# Reading an antibody interface on RelE, one substitution at a time

The target is the bacterial translation repressor RelE, and the binder is an antibody Fv, a heavy-chain and a light-chain variable domain. Both the complexes and the verdicts on binding below were computed; nothing was measured.

Target, RelE: MKTAWTLEARIDRSEIYTRIEDDDPVAALNMDELFEKRAADLIKHSMLGRAGRVSGTRELVVHPNYILIYDIAGDTIRILRVLHAAQHWPSKKH

Starting binder, heavy-chain then light-chain: VH: EVQLVESGGGLVQPGGSLRLSCAASGYTSSYYQIHWVRQAPGKGLEWIGGILARFGVAIFSPKFKGRFTISADTSKNTAYLQMNSLRAEDTAVYYCARKENGRKLDYWGQGTLVTVSS VL: DIQMTQSPSSLSASVGDRVTITCRASSSISSRYLHWYQQKPGKAPKLLIYSASSLQSGVPSRFSGSRSGTDFTLTISSLQPEDFATYYCQQSYSPRTFGQGTKVEIK

Here is the predicted structure of the unmutated complex.
Amino acid sequence: MKTAWTLEARIDRSEIYTRIEDDDPVAALNMDELFEKRAADLIKHSMLGRAGRVSGTRELVVHPNYILIYDIAGDTIRILRVLHAAQHWPSKKH
Amino acid sequence: EVQLVESGGGLVQPGGSLRLSCAASGYTSSYYQIHWVRQAPGKGLEWIGGILARFGVAIFSPKFKGRFTISADTSKNTAYLQMNSLRAEDTAVYYCARKENGRKLDYWGQGTLVTVSS
Amino acid sequence: DIQMTQSPSSLSASVGDRVTITCRASSSISSRYLHWYQQKPGKAPKLLIYSASSLQSGVPSRFSGSRSGTDFTLTISSLQPEDFATYYCQQSYSPRTFGQGTKVEIK
């Protein structure tokens, strides 16, 4: 098992890092390292997250304010999004 | 200490392409950003864009989006500015700059000159 | 986009003078997003002041920054020979923009 971050998830990480860094650079670094660590936990425990709100996805609460949205494709755990826990996802309208 | 060295500047004809490199050295956090800033002869500073190297996510001034792309190779501590469809008004010294904490650009290279002329 | 307008575009001053340079933002921004750079001819810019008023490491205390509304000010309390340069403000909110520069020349 290995992990991969989609472009959308990497954009999410970038935006979260930048927003936190404005107020606290150490907290920004620690939060993103937490995302990496919790994603890595899925290598040995791929079912650790709950069944997601979108079919075929799973959701891992990694911090009171943040969740990882992921799926499992073959031997790869794909991190699809990093969302604030109160955030609407998926976005409205197709 | 952090040092940045730009390279790849030179003379190019209008419509041509050029790739600039920004090699970083020194002890650095993996969460740094590399930004590109240019300065036409006798003119002020103009921000082109930047990249958060760890995530491979680039941002651009709206003026340059489409003609210029920014990439990074973290294994080489190098960022790149790919410039396409070059015009005479793109003649400038091109600086790379590094952001580490906050949004300030605290480290700058010495620049590389790009001349677009027939 | 937020425009930064510097004034004056140039000035002449003597060693020991107090020098004031103003940068006006076209709309309100947090002080954390305003920075000042010094550039000498043929050299790269150098960060002086970040977040409107914080002094970068190694920058002499004669440099200071302040704010009133959308006006940001760089002050050199007693101009030294090495301070003759061009000064730029930058806002870093999004997208990043520089002021047009202020050239400080010896009288």
């Amino acid at each position: 098992m290995k992990t991969a971050w989609t472009l959308e998830a990497r954009i999410d990480r970038s935006e979260i890092y930048t927003r936190i860094e404005d107020d606290d650079p150490v907290a920004a670094l620690n939060m993103d390292e937490l995302f990496e660590k919790r994603a890595a936990d899925l290598i040995k425990h791929s079912m650790l997250g709950r069944a997601g709100r979108v079919s075929g996805t799973r959701e891992l609460v990694v911090h009171p304010n943040y969740i990882l949205i992921y799926d499992i494709a073959g031997d790869t755990i794909r991190i699809l999004r990093v969302l604030h826990a109160a955030q609407h996802w998926p976005s409205k309208k197709h | 200490e952090v040092q940045l060295v730009e390279s790849g500047g030179g003379l190019v004809q209008p419509g041509g392409s050029l790739r600039l490199s920004c090699a970083a050295s020194g002890y650095t956090s993996s969460y740094y950003q590399i930004h590109w800033v240019r300065q036409a002869p006798g003119k002020g500073l103009e921000w082109i864009g930047g990249i958060l190297a760890r995530f491979g996510v680039a941002i651009f001034s709206p003026k340059f989006k489409g003609r210029f792309t920014i990439s990074a190779d973290t294994s080489k501590n190098t960022a790149y500015l790919q410039m396409n469809s070059l015009r005479a008004e793109d003649t400038a010294v091109y600086y790379c700059a590094r952001k580490e904490n906050g949004r300030k650009l605290d480290y700058w290279g010495q620049g590389t000159l790009v001349t677009v002329s027939s | 986009d937020i425009q930064m307008t510097q004034s004056p575009s140039s000035l002449s001053a003597s060693v020991g003078d107090r020098v004031t340079i103003t940068c006006r933002a076209s709309s309100s921004i947090s002080s954390r997003y305003l920075h000042w750079y010094q550039q000498k001819p043929g050299k790269a810019p150098k960060l002086l002041i970040y977040s409107a008023s914080s002094l970068q490491s190694g920058v002499p205390s004669r440099f200071s920054g302040s704010r009133s509304g959308t006006d940001f000010t760089l002050t050199i309390s007693s101009l030294q020979p090495e301070d003759f340069a061009t000064y730029y403000c930058q806002q870093s909110y999004s997208p990043r923009t520089f002021g047009q520069g202020t050239k400080v020349e010896i009288k």

Residues are numbered sequentially along each chain, not by an antibody scheme.

## The site

The binder sat on helical parts of RelE. The target offered a greasy and aromatic strip (I11, Y17, P25, L29), two arginines (R10, R13), small polar residues (S14, T18) and many acids (E21, D22, D23, D32, with E36 nearby).

At the start, heavy-chain Y31 packed against target Y17, L29 and D32 and hydrogen-bonded to D32. Heavy-chain R54 formed salt bridges with D32 and E36, though it also sat near the like-charged R13. Heavy-chain F55 covered R13, S14, Y17 and D32, its backbone hydrogen-bonded to R10, and heavy-chain V57 nestled against R10, I11 and S14. Heavy-chain K99 and R103 paired with E21 and D22. On the light chain, R32 held D23 and the backbone of D22, while Y33 packed against and hydrogen-bonded to D22.

## Step 1: heavy-chain Y31R + light-chain R32K + light-chain Y33N

Consider Y31R + R32K + Y33N. Relative to the baseline, the predicted affinity of this binder for RelE was lowered, so the starting design stayed. Heavy-chain R31 only grazed target Y17, E21 and P25, where the tyrosine had packed firmly and bonded to D32. Light-chain K32 and N33 made no lasting contact, leaving D22 and D23 without their light-chain partners. Losing the aromatic ring and those polar links together probably hurt, but the shares can't be separated.

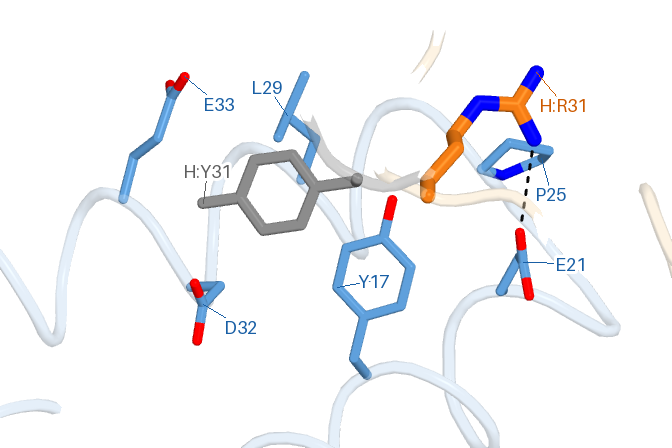
Heavy-chain Y31R, old side chain in gray and new one in orange, with target Y17, E21, P25, L29, D32 and E33 in blue. The close-ups each come from a single predicted structure, whose polar contacts are dashed; the text counts only contacts that most of the models share.

## Step 2: heavy-chain G102Y + light-chain R32F + light-chain Y33D

Annotation for G102Y + R32F + Y33D: probably a much worse binder, by prediction. The baseline was unchanged. Light-chain R32 and Y33 had gripped target D22 and D23; F32 and D33 touched neither steadily. Phenylalanine carries no charge to answer D23, and an aspartate facing acids likely adds repulsion. Heavy-chain Y102 merely brushed D22, much as G102 had brushed E21.

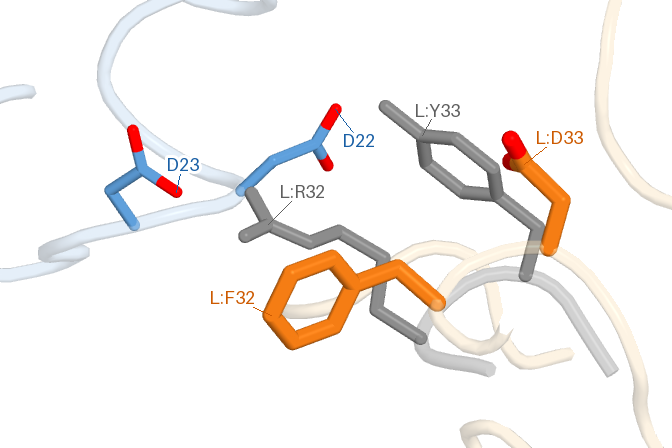
Light-chain R32F and Y33D beside target D22 and D23.

## Step 3: heavy-chain R54K

The predicted binding call for R54K against RelE was a gain, and K54 was carried forward. This substitution came alone, so the credit is its own. The arginine had bridged target D32 and E36 while sitting near R13. The lysine kept the E36 salt bridge, lost the one to D32, and still sat near R13. On contacts alone that looks like a small loss, so they don't explain the improvement.

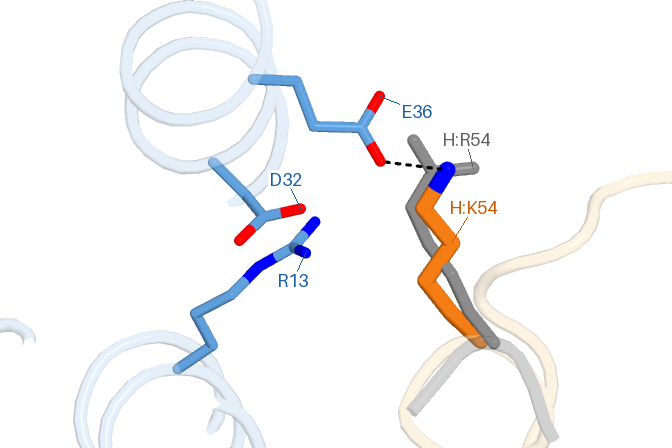
Heavy-chain R54K with target R13, D32 and E36.

## Step 4: heavy-chain K54N + heavy-chain F55Y + heavy-chain N101P

Model output for K54N + F55Y + N101P: strongly impaired predicted binding to RelE. The baseline kept K54, F55 and N101. N54 made no steady contact, so the salt bridge to target E36 was gone. Y55 kept its backbone bond to R10 and its packing on R13, S14 and D32, gained a hydrogen bond to D32, and lost contact with Y17. P101 still rested on P25, as N101 had. Losing the positive charge at 54 is a plausible contributor, though three changes were made at once.

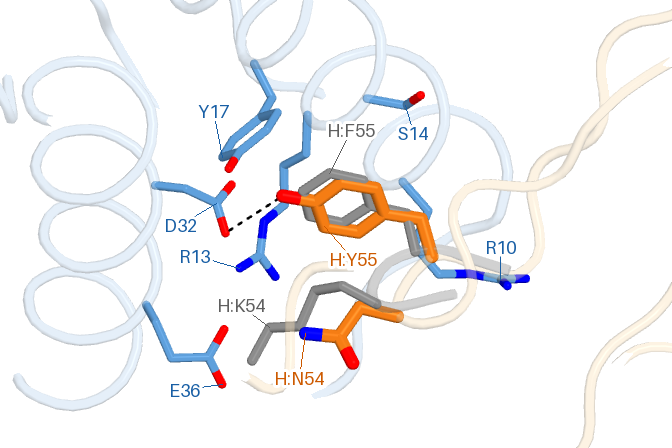
Heavy-chain K54N and F55Y with target R10, R13, S14, Y17, D32 and E36.

## Step 5: heavy-chain Y31M + heavy-chain L52S + light-chain R32N

Consider Y31M + L52S + R32N. Relative to the baseline, predicted affinity was lowered, and nothing was carried forward. M31 stayed against target Y17 and L29 but gave up D32. S52 lost the packing that L52 had made on Y17, and light-chain N32 swapped a salt bridge with D23 for a glancing touch on D22. Heavy-chain K54 regained a bridge to D32, evidently not enough to compensate. The likely cost was less greasy contact and one fewer charge pair.

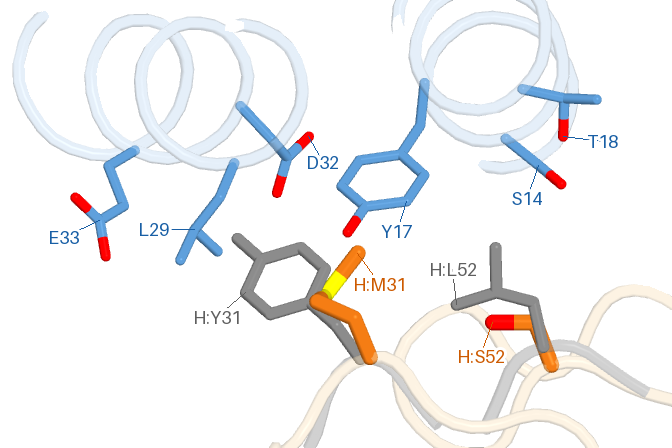
Heavy-chain Y31M and L52S with target S14, Y17, T18, L29, D32 and E33.

## Step 6: heavy-chain Y31F + heavy-chain L52F + heavy-chain K104R

Annotation for Y31F + L52F + K104R: probably a better binder, by prediction. All three joined the baseline. F31 held the same packing on target Y17, L29 and D32 without the hydrogen bond to D32. F52 reached S14 as well as Y17, where L52 had met only Y17. Residue 104 touched nothing steadily before or after. Elsewhere, K54 bridged D32 and light-chain R32 packed on D22, while F55 let go of Y17. Added aromatic surface at 52 may have helped, but no variant isolates it.

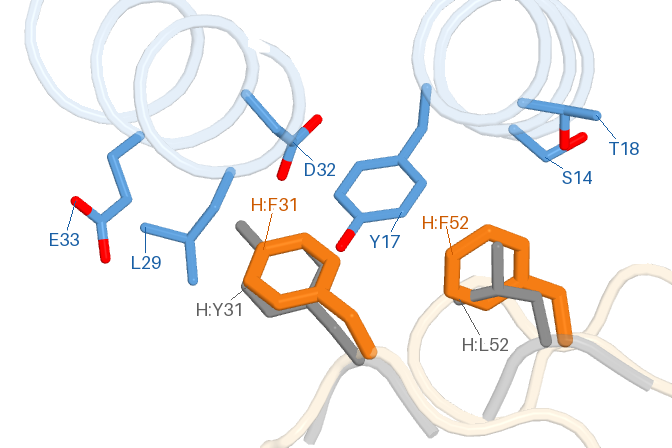
Heavy-chain Y31F and L52F with target S14, Y17, T18, L29, D32 and E33.

## Step 7: heavy-chain F31G + light-chain R32G + light-chain Y33H

The predicted binding call for F31G + R32G + Y33H was a large loss, and the baseline stood. Glycine at heavy-chain 31 left only faint touches on target Y17 and E21 in place of packing on Y17, L29 and D32. Light-chain G32 and H33 had no steady contact, so D22 and D23 lost those partners again. Heavy-chain K54 and F55 picked up some packing, but V57 lost S14. Glycine has no side chain to fill the space, which probably accounts for part of the drop.

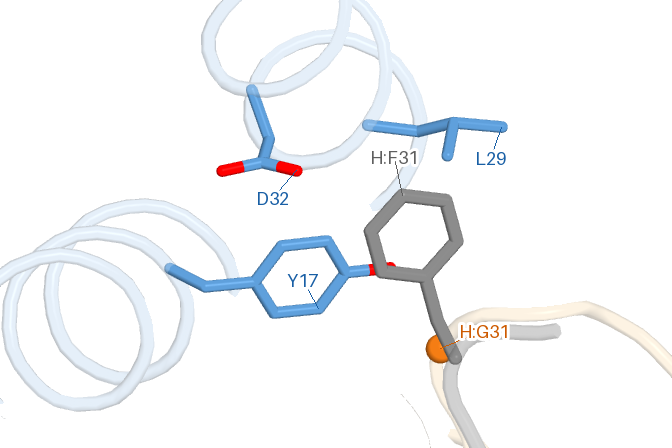
Heavy-chain F31G with target Y17, L29 and D32.

## Step 8: heavy-chain V57F

Model output for V57F: strongly impaired predicted binding to RelE. V57 therefore stayed. It had packed on target R10, I11 and S14; F57 kept I11 and S14 but lost R10. Because nothing else changed, the penalty belongs to this substitution. Phenylalanine is much bulkier than valine, and the likeliest reading is that this spot has little room for it.

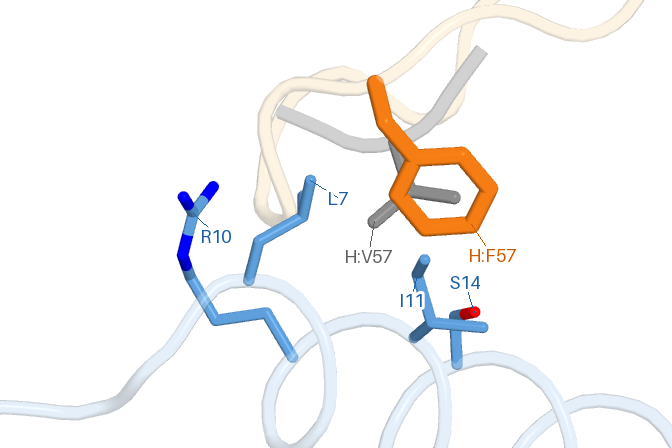
Heavy-chain V57F with target L7, R10, I11 and S14.

## Step 9: heavy-chain Q33E + heavy-chain F52L + heavy-chain G56S

Consider Q33E + F52L + G56S. Relative to the baseline, predicted affinity was greatly lowered, so none was kept. L52 held target S14 but lost Y17. E33 lost the slight touch Q33 had on T18, and S56 grazed R10 just as G56 had. Light-chain R32 also stopped packing on D22, while heavy-chain F55 gained Y17. An extra negative charge near an acid-rich surface may have contributed, but the contact changes look small for so large a drop.

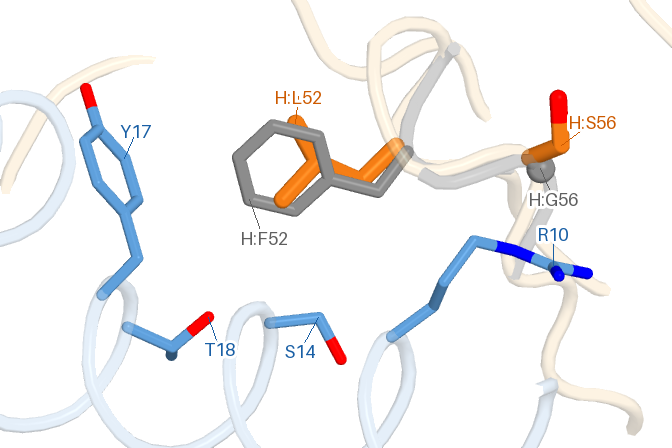
Heavy-chain F52L and G56S with target R10, S14, Y17 and T18.

## Step 10: heavy-chain A53P + heavy-chain A58T + heavy-chain N101L

Annotation for A53P + A58T + N101L: probably a better binder, by prediction. All three were carried forward. Residues 53 and 58 had no steady target contact before or after. N101 had only skimmed target E21 and P25, whereas L101 packed against P25. K54 lost its bridge to D32 in this model. Greasy leucine against proline is a sensible match and may explain some of the gain, though the set was never split.

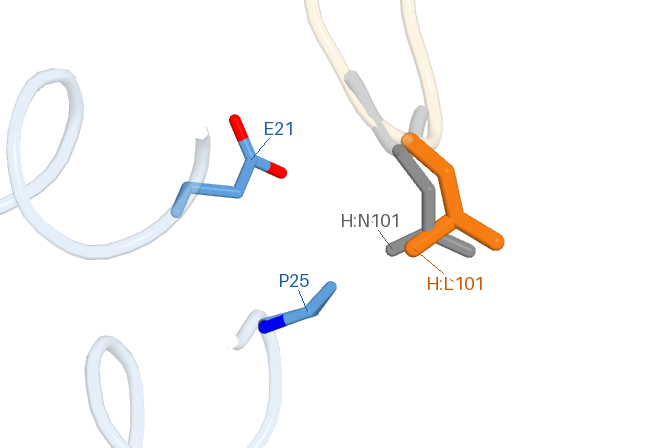
Heavy-chain N101L with target E21 and P25.

## Step 11: heavy-chain F31Y + heavy-chain V57K + heavy-chain R103Y

The predicted binding call for F31Y + V57K + R103Y was a large loss, and the baseline was untouched. The binder settled in a different pose, so contacts can't be compared place for place. Y31 now met target L7 and I11 instead of Y17, L29 and D32. K57 left R10 and I11 for T18 and a salt bridge with D22, the residue R103 had held; Y103 packed on Y17. The changed pose suggests the original arrangement was no longer favored, without showing which substitution was responsible.

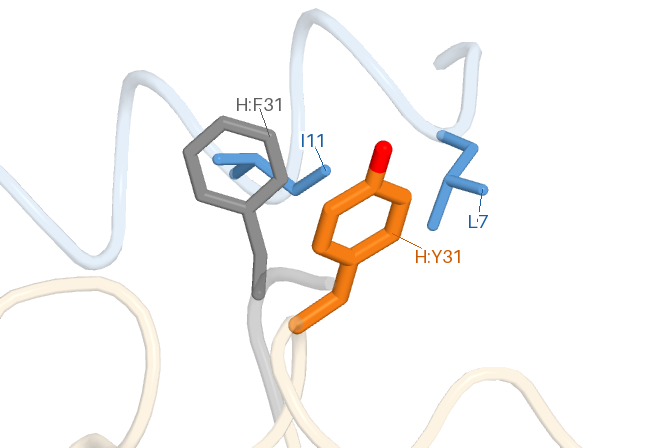
Heavy-chain F31Y, with the old binder laid onto the new pose, and target L7 and I11.

## Step 12: heavy-chain F31L + heavy-chain R103Q + light-chain Y33N

Model output for F31L + R103Q + Y33N: impaired predicted binding to RelE. The baseline kept F31, R103 and Y33. L31 only skimmed target Y17 and L29 and lost D32. Q103 packed on and hydrogen-bonded to D22, replacing a salt bridge there and packing on T18. Light-chain N33 lost D22 altogether. K54 regained D32 and F55 regained Y17, yet the prediction still fell. Swapping a charged partner of D22 for a neutral one probably contributed.

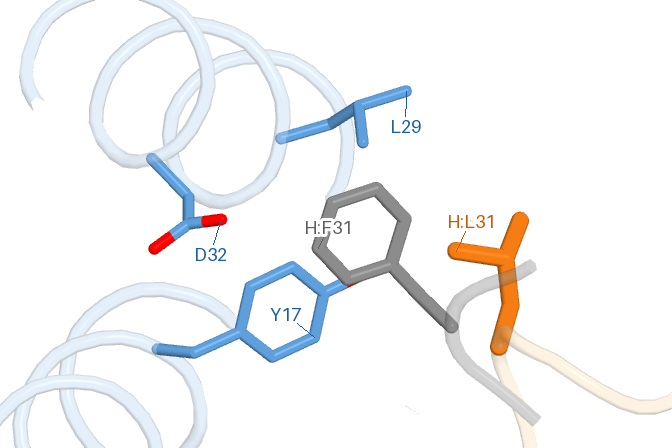
Heavy-chain F31L with target Y17, L29 and D32.

## Step 13: heavy-chain F52Y + heavy-chain K54T + heavy-chain G56Y

Consider F52Y + K54T + G56Y. Relative to the baseline, predicted affinity was greatly lowered, and the baseline remained. Y52 kept target S14 and gained a hydrogen bond to T18 but lost its packing on Y17, which F55 picked up. T54 made no steady contact; K54 had been close only to R13. Y56 grazed R10 as glycine had. These contacts don't account for the size of the fall.

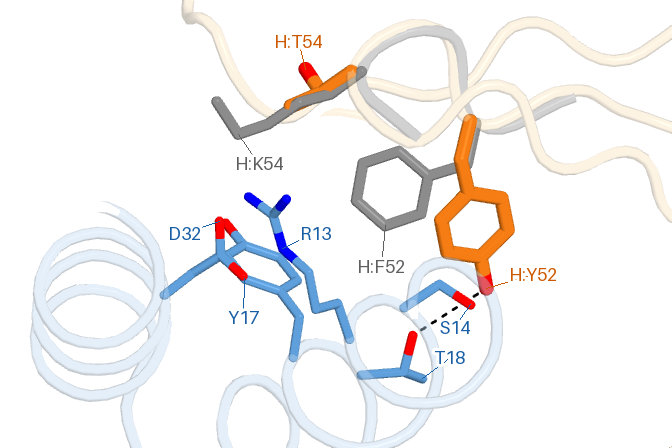
Heavy-chain F52Y and K54T with target R13, S14, Y17, T18 and D32.

## Step 14: heavy-chain F55W + heavy-chain E100I + light-chain R32N

Annotation for F55W + E100I + R32N: probably a much worse binder, by prediction. Nothing was carried forward. W55 kept every contact of F55 and added packing on target R10 and Y17. I100 skimmed E21, as E100 had. Light-chain N32 bonded to the backbone of D22 but lost the salt bridge with D23, and Y33 stopped packing on D22. The weakened light-chain side is a likely part of the cause; extra contact at 55 did not rescue it.

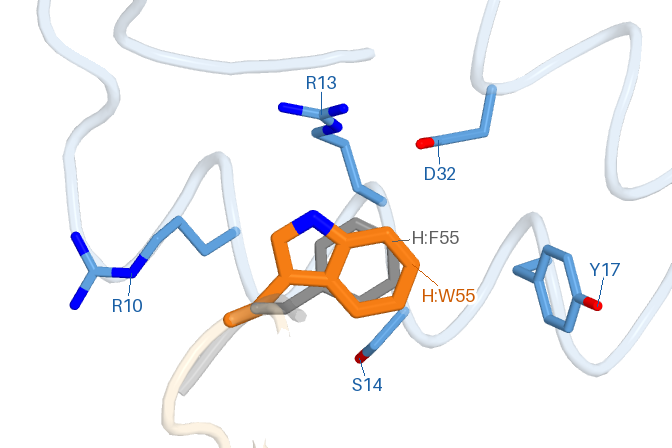
Heavy-chain F55W with target R10, R13, S14, Y17 and D32.

## Step 15: heavy-chain Q33I + heavy-chain F52L + heavy-chain L105E

The predicted binding call for Q33I + F52L + L105E was a large loss, so the baseline held. The pose shifted, and F31 lost its packing on target Y17, L29 and D32. L52 only brushed S14 and T18, I33 brushed Y17 and E21, and E105 touched nothing steadily, as L105 had. K54, F55 and K99 gained contacts with D32, Y17 and E21. Losing the aromatic anchor at 31 probably outweighed them.

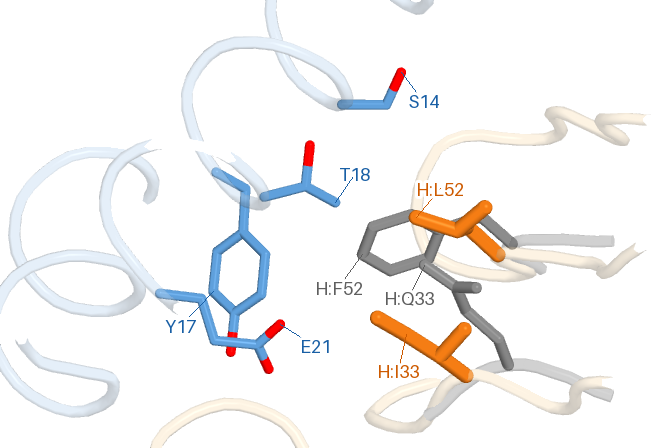
Heavy-chain Q33I and F52L with target S14, Y17, T18 and E21.

## Step 16: heavy-chain F55Y + heavy-chain G56E + heavy-chain G102N

Model output for F55Y + G56E + G102N: impaired predicted binding to RelE. The baseline was retained. Y55 kept F55's contacts and added a hydrogen bond to target D32. E56 grazed L7 and R10, N102 brushed D22 where G102 had brushed E21, and L101 gained packing on E21. On paper little was lost, so the contacts leave this result unexplained.

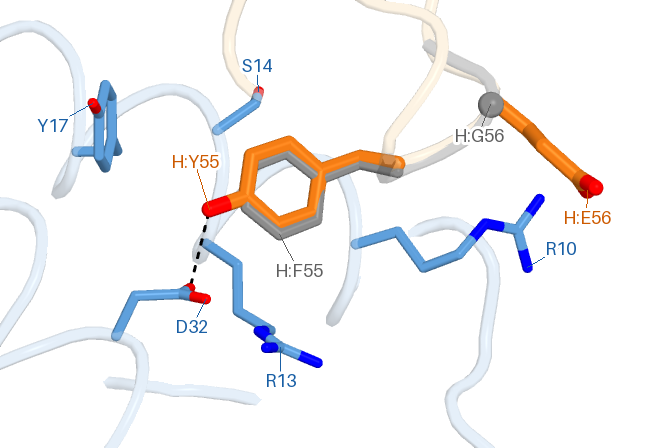
Heavy-chain F55Y and G56E with target R10, R13, S14, Y17 and D32.

## Where it ended

The best design was the one reached at step 10, predicted to bind far better than the start, with a confidently modelled interface. It carried heavy-chain Y31F, L52F, A53P, R54K, A58T, N101L and K104R.

Final binder, heavy-chain then light-chain: VH: EVQLVESGGGLVQPGGSLRLSCAASGYTSSFYQIHWVRQAPGKGLEWIGGIFPKFGVTIFSPKFKGRFTISADTSKNTAYLQMNSLRAEDTAVYYCARKELGRRLDYWGQGTLVTVSS VL: DIQMTQSPSSLSASVGDRVTITCRASSSISSRYLHWYQQKPGKAPKLLIYSASSLQSGVPSRFSGSRSGTDFTLTISSLQPEDFATYYCQQSYSPRTFGQGTKVEIK

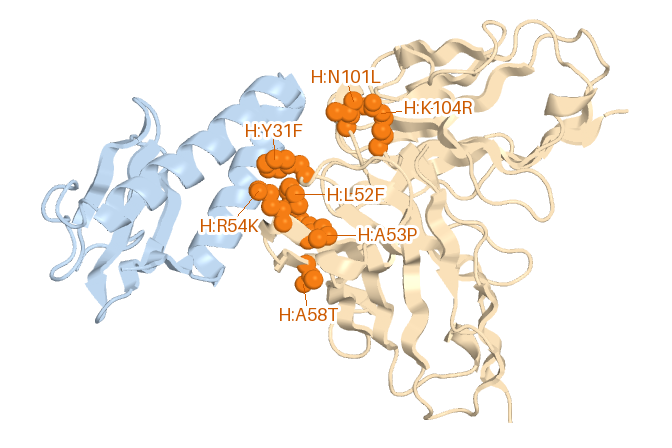
The whole final complex, target in pale blue and binder in pale orange, with side chains that differ from the start as orange spheres.

## What this target wants from a binder

The predictions favor an aromatic side chain at heavy-chain 31, against target Y17, L29 and D32. Phenylalanine was in the best design; arginine, methionine, glycine and leucine all appeared in losing sets. Phenylalanine also looks best at heavy-chain 52, over S14 and Y17, and at 55, where tyrosine and tryptophan brought no gain in the sets tried. A greasy residue at 101 suits P25.

The clearest lessons come from the two substitutions tested alone: lysine was favored over arginine at heavy-chain 54, and valine over phenylalanine at 57, where added bulk is best avoided.

Against the acids, the predictions favor keeping heavy-chain R103 on D22, light-chain R32 on D22 and D23, and light-chain Y33 on D22. Every set that replaced one of them did worse, though always alongside other changes. Heavy-chain K99, paired with E21, was never varied, so its worth is only inferred. Be wary of adding negative charge near this acidic surface, and don't count contacts as proof: several sets gained some and still fell.